Designing a nanobody against the thioester hydrolase YbgC

The surface covered by this nanobody was a patch of beta strands and neighbouring loops on YbgC, an acyl-CoA thioester hydrolase from Spirochaetota. It combined hydrophobic side chains with several lysines. All the complexes here were modelled, and every binding outcome was a prediction drawn from them, not a measurement.

The target sequence was: MHIFPVRVYYSDTDCGGIVYHARYLDFAEHARTELLREIAQRHRFDGNQSAMLNLSKTGFVVKSITIDYRKPAKLDDLLEVRTTVTSMKRFSMTLTQQVFKDEDLIADLLVKVAAIHLDTLKPQPLGDDLQKAFLGG

The starting nanobody was: QVQLQESGGGLVQPGGSLRLSCAASGSSISDYLAGWYRQAPGKQREPVAISLEYSPPLYAEPVKGRFTISRDNAQNKVYLQMNSLKPEDTAVYYCWLWDWDTGKESWGQGTQVTVSS

Co-folded model of the target and the binder:
């Protein structure tokens, strides 16, 4: 499970001081980006030589997002985006991303993504090494 | 089995514009990653643009800022708006679909784009 902290700022709220619903998608996207950064750093440090794990040349694209809004969040709240890989297929994976304030579930996301090789713009299979990197991260 | 048919190619002067269309049948394009590739004479087929339903499109460097990919899921079509065309853009342009679940690719027959004075 990966955890990404998010502070709610003025630009994240509506006129009522509650986080505008679309901002949760950005919080989740930032969490996925930080997860990728962490995996890329670990891969370089551990000396993993898998050709399939070239994250500097890999883009992750969203196929779909389902989001359920459970409770409002407010200006200056400190949130956590908790990311877990819940399903993996050859060319795609499903992430559960849950936004918490302390122990309160604020929003719950189911995100389906695929990897694209940025030089060829073709989908890249999620081979065993890449799957282990995401599950280990 | 999905079938793809490109249209909208032709002869255009440098600096001109064309809009390519790709009509899909046999399946909904909403289930696919969609894109355009091109092949110039004597060269390998190369990527041009990929349409992502819920993310910004991806473009090859030579076409960034000049080409715009779009899709219409209701009409089952993919489009490529090509502006500021250059002679280097002369190629056969192919519509491409990729199945998210199986990884199967489908290709159109291509449409010729010629940029010449």

Numbering ran sequentially along each chain, without an antibody scheme. At the start, the binder's Pro47, Ile50 and Leu58 gathered around target Leu121, while its Leu33, Trp96 and Trp98 met target Pro123. Binder Trp100 lay against the strands, and binder Asp101 and Glu105 formed salt bridges with target Lys63 and Lys122, respectively. Each candidate added one mutation to the best design so far.

We began with Leu33Ser in CDR1, and in silico its affinity declined relative to the starting design. The leucine had rested against target Pro123, whereas the serine variant could not be placed reliably. A small polar side chain was probably a poor partner for the proline ring.

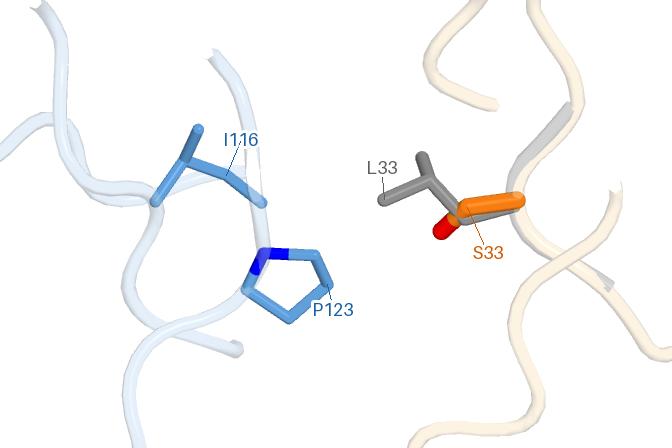
Leu33Ser is overlaid on the earlier pose, with the old side chain gray, the new one orange, and target Ile116 and Pro123 blue. Here and below, any dashes link polar atoms that lie close in one sampled model; only those that persist from model to model count as bonds in the text.

Leu33Val was flagged for lower predicted affinity. Valine kept the hydrophobic character, but this complex was also uncertain. Being shorter, it may have failed to reach target Pro123.

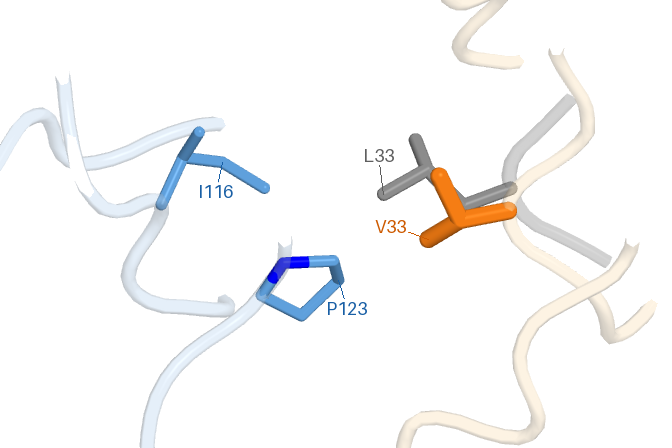
Leu33Val is shown beside target Ile116 and Pro123.

For Leu33His, the computed verdict was a loss. No dependable binding geometry emerged, so we could only infer that a polar ring fitted beside target Pro123 less well than leucine.

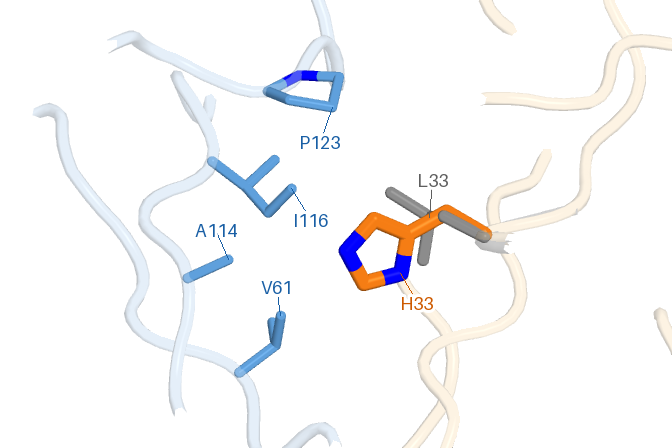
Leu33His is overlaid on the earlier pose near target Val61, Ala114, Ile116 and Pro123.

The expected effect of Ser55Lys, in CDR2, on affinity was detrimental. The serine had only grazed target Val62, and the variant gave no trustworthy structure. An added positive charge may have been unwelcome near a lysine-bearing surface.

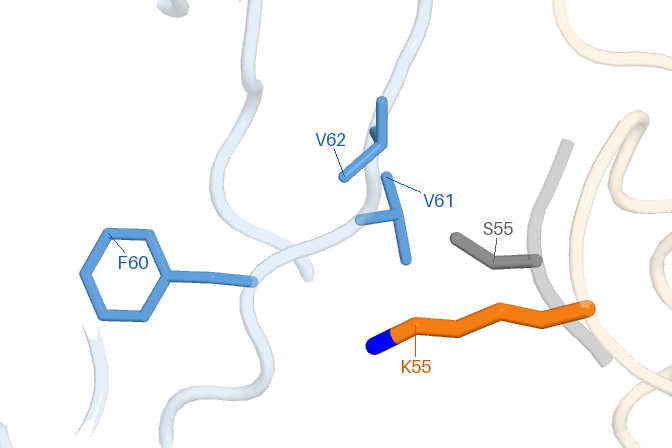
Ser55Lys is shown with target Phe60, Val61 and Val62.

In silico, Leu33Phe bound less well than the starting design. Once again, leucine's contact with target Pro123 gave way to an uncertain complex. Since smaller, polar and larger replacements had all fared worse, leucine's particular shape seemed to matter.

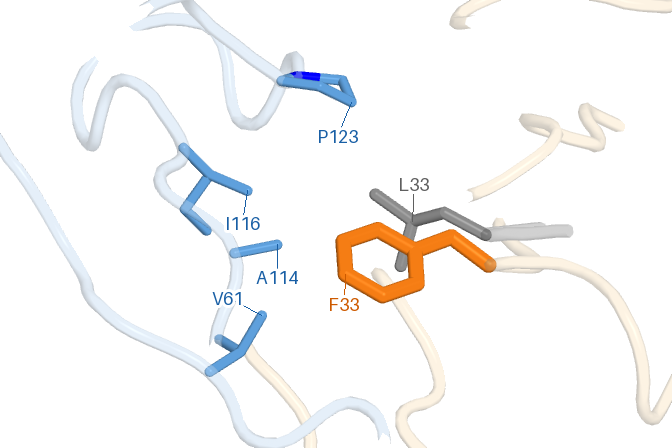
Leu33Phe appears among target Val61, Ala114, Ile116 and Pro123.

With Ile50Phe in CDR2, predicted affinity went down. Isoleucine had sat against target Leu121, and the variant had no convincing placement. The rigid ring may have been too bulky for that space.

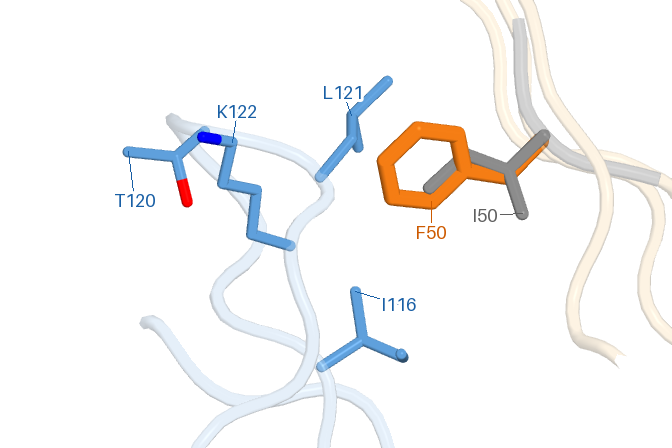
Ile50Phe is overlaid on the earlier pose near target Ile116, Thr120, Leu121 and Lys122.

The verdict on Gly103Glu, in CDR3, was a predicted gain. Glycine had merely brushed target Phe91. Glutamate lay against target Lys89 and Phe91 and hydrogen-bonded to the backbone of Arg90, Phe91 and Ser92, as well as to the Ser92 side chain. Backbone amides and a hydroxyl can cradle a carboxylate, which probably made this loop a good anchor.

Elsewhere, binder Trp100 reached target Val113, binder Asp101 made a backbone hydrogen bond to target Lys89, and binder Trp107 met target Lys122. This candidate became the best design so far.

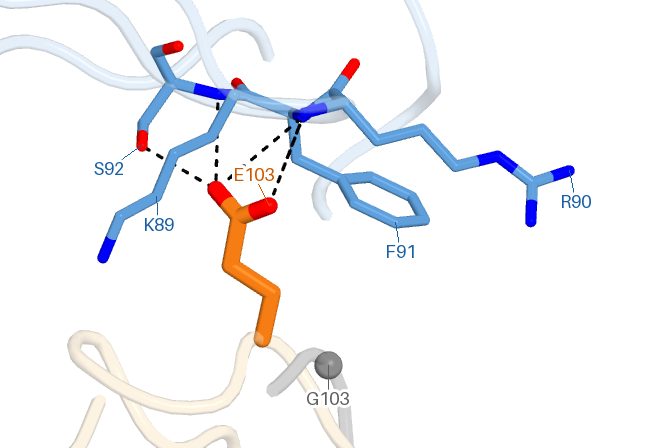
Gly103Glu is shown with target Lys89, Arg90, Phe91 and Ser92.

Tyr59Arg, in CDR2, had essentially no expected effect on affinity. Tyrosine had been at the fringe of target Leu121, and arginine found no lasting partner, so little was apparently at stake. The mutation was not kept.

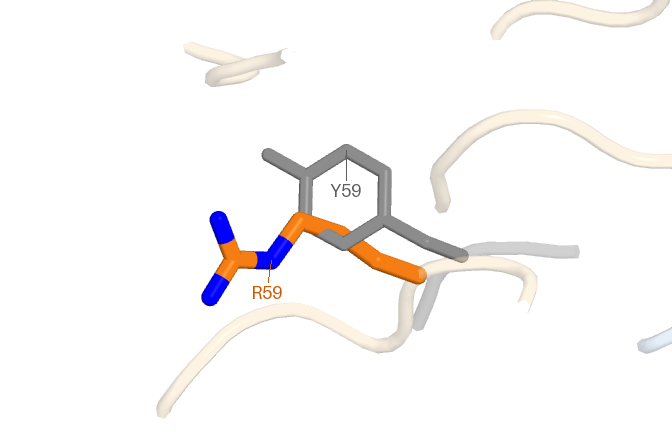
Tyr59Arg is shown with no target residue close enough to draw.

In the model, Glu105Asp in CDR3 lowered affinity relative to the best design so far. Both acids formed a salt bridge with target Lys122, so the contacts did not explain the decline.

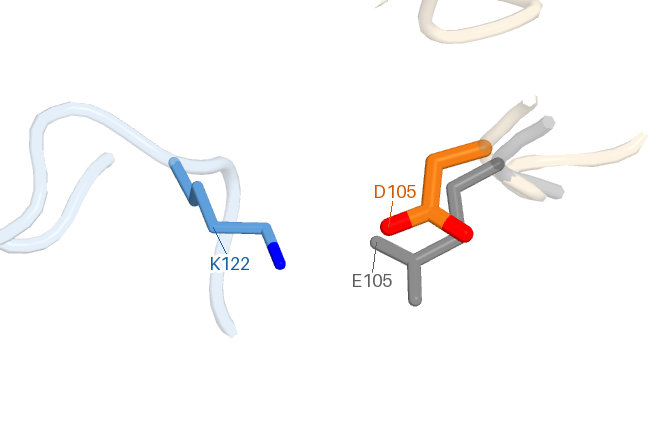
Glu105Asp is shown beside target Lys122.

Asp31Asn, in CDR1, was flagged for higher predicted affinity. At this stage the aspartate formed a salt bridge with target Lys63. Asparagine replaced it with a hydrogen bond, while binder Trp98 lost its contact with target Ala114. A neutral amide costs less to strip of water than a carboxylate, which may have outweighed the lost charge pairing. The mutation was carried forward alongside Gly103Glu.

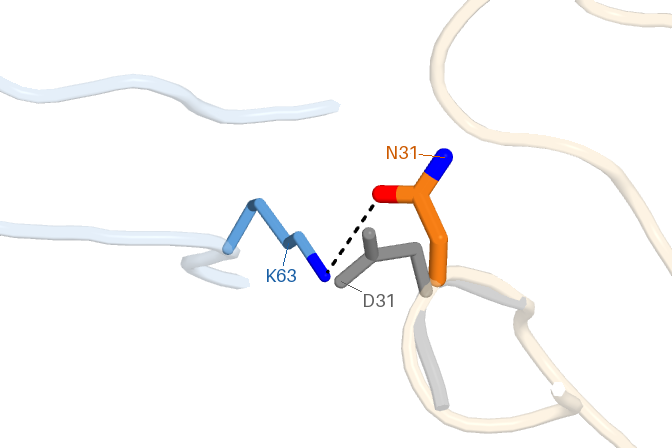
Asp31Asn is shown beside target Lys63.

For Leu58Met in CDR2, the computed verdict was neutral. Methionine preserved leucine's contact with target Leu121 and also reached Ile116. Restraining a more flexible chain may have offset the extra packing, and leucine stayed.

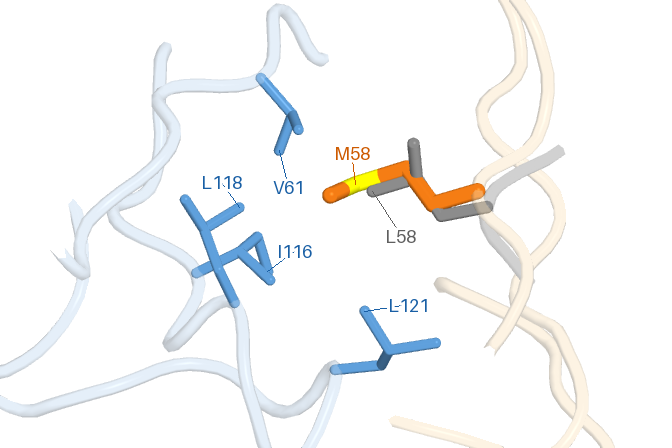
Leu58Met appears among target Val61, Ile116, Leu118 and Leu121.

No real effect on affinity was expected from Tyr54His, also in CDR2. The tyrosine had originally lain along target Val62, Lys63 and Ser64, but by now only skimmed Lys63. Histidine hydrogen-bonded to that lysine's backbone, perhaps just replacing a bond to water. It was not retained.

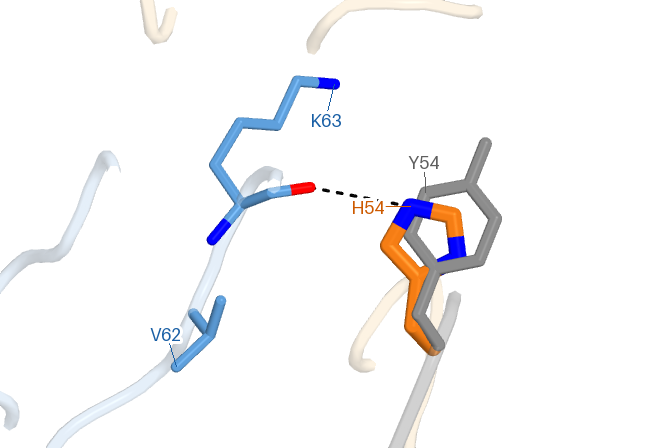
Tyr54His is shown with target Val62 and Lys63.

In silico, the affinity of Ile50Gly fell below that of the best design so far. Removing the side chain left only a faint contact with target Leu121. Binder Ser30 and Tyr37 lost hydrogen bonds to target Lys63 and Leu121, respectively, and binder Trp100 traded target Val61 for Pro123. Together with the phenylalanine result, this suggested that the position needed a medium-sized hydrophobic group.

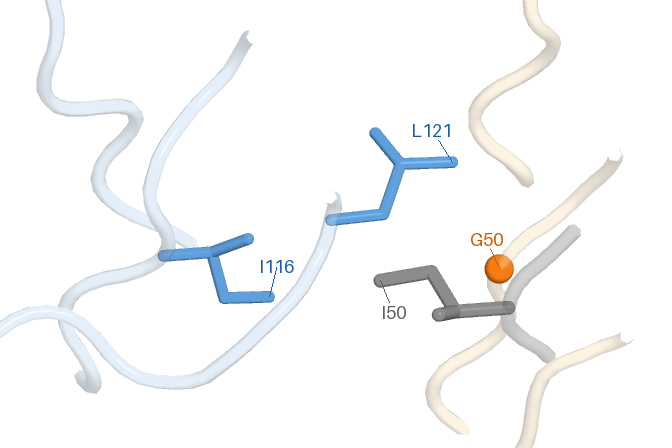
Ile50Gly is shown beside target Ile116 and Leu121.

The reversion Glu103Gly sent predicted affinity down. Glutamate's packing and hydrogen bonds along the target's Lys89 to Ser92 segment disappeared, and glycine made no persistent contact. Binder Ser30 also lost its bond to target Lys63, and binder Trp100 left target Val61 and Val113, suggesting that the glutamate steadied the wider interface. Glu103 remained.

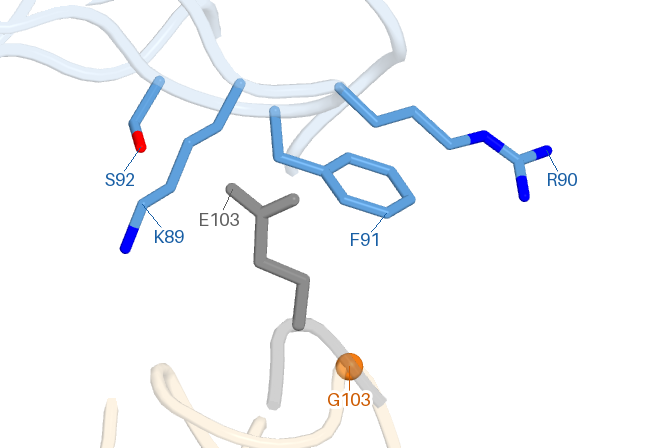
Glu103Gly is shown with target Lys89, Arg90, Phe91 and Ser92.

The verdict on Leu58Val was a predicted loss. Valine still touched target Leu121, but binder Tyr37 lost its hydrogen bond to that residue's backbone. Since methionine had been tolerated, the position seemed to prefer a longer side chain.

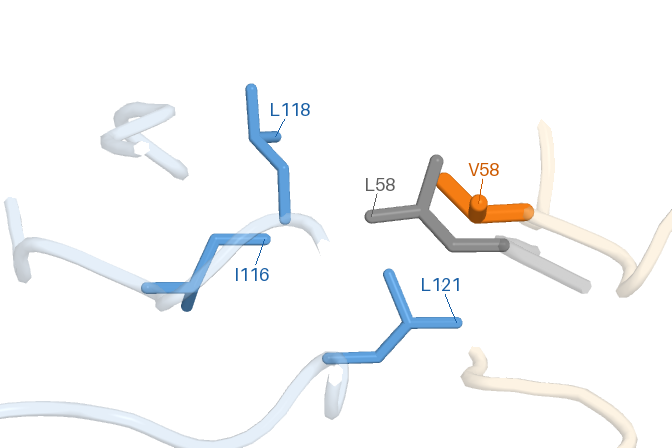
Leu58Val appears with target Ile116, Leu118 and Leu121.

The expected effect of Glu105Ile on affinity was strongly beneficial. The salt bridge to target Lys122 vanished, and isoleucine made only glancing contact with it. Binder Tyr37 gained packing against target Thr120, and binder Trp98 recovered target Ala114. Meanwhile, binder Leu33 and Trp107 lost contact with target Pro123 and Lys122, respectively, and Tyr37 lost its bond to the backbone of target Leu121.

These mixed changes did not account for so large a gain. Isoleucine favors an extended backbone more than glutamate does, and aspartate less, so an effect on CDR3 shape would fit both mutations here, though that was only an inference. This became the best design so far.

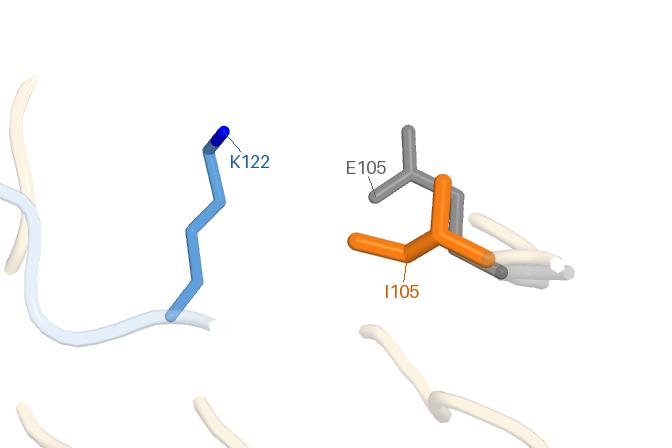
Glu105Ile is shown beside target Lys122.

On that background, Glu103Gly was tried again, and its modelled affinity declined sharply. Without the glutamate's bonds to target Arg90, Phe91 and Ser92, the nanobody could no longer be positioned with confidence. Ile105 apparently could not substitute for that anchor, and the reversion was discarded.

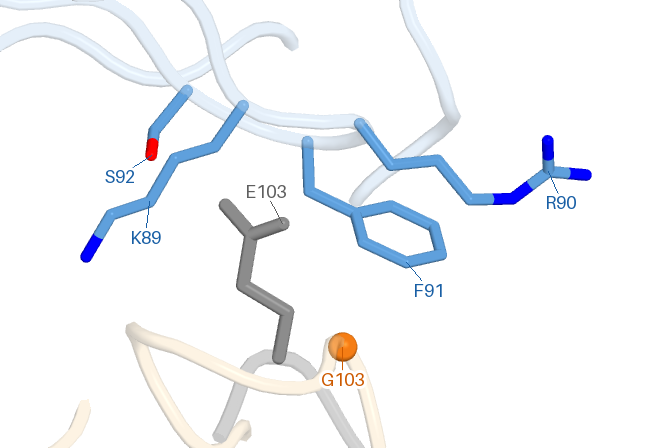
Glu103Gly appears beside target Lys89, Arg90, Phe91 and Ser92.

The best design overall carried Asp31Asn, Gly103Glu and Glu105Ile. It was predicted to bind far better than the starting nanobody, with a confidently modelled interface.

Its sequence was: QVQLQESGGGLVQPGGSLRLSCAASGSSISNYLAGWYRQAPGKQREPVAISLEYSPPLYAEPVKGRFTISRDNAQNKVYLQMNSLKPEDTAVYYCWLWDWDTEKISWGQGTQVTVSS

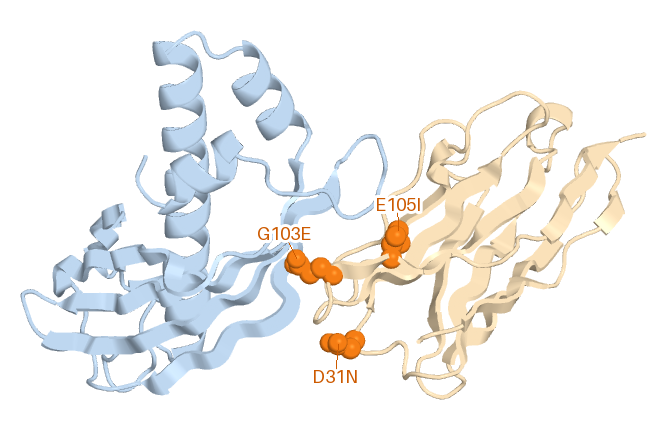
The final complex shows the target in pale blue and the binder in pale orange, with side chains that differ from the start as orange spheres.

So what did this target want from a binder? The predictions favored a hydrophobic core with a polar anchor. Binder Trp96, Trp98 and Trp100 covered a surface including target Val61, Phe91, Ala114 and Pro123, and binder Tyr37 and Pro47 met the loop around target Thr120, although none of these was varied. Against target Leu121, the models preferred isoleucine at binder position 50 and leucine or methionine at 58. The anchor was glutamate at 103, bonded to the target's backbone from Arg90 to Ser92. Near the target's lysines, neutral asparagine at 31 and isoleucine at 105 did better than acids that formed salt bridges.

The predictions argued against glycine at 103, glycine or phenylalanine at 50, valine at 58, lysine at 55 and aspartate at 105. They also favored keeping leucine at 33, though it was tested only in the starting design. On this surface, a carboxylate surrounded by hydrogen-bond donors appeared to be worth more than one simply paired with a lysine.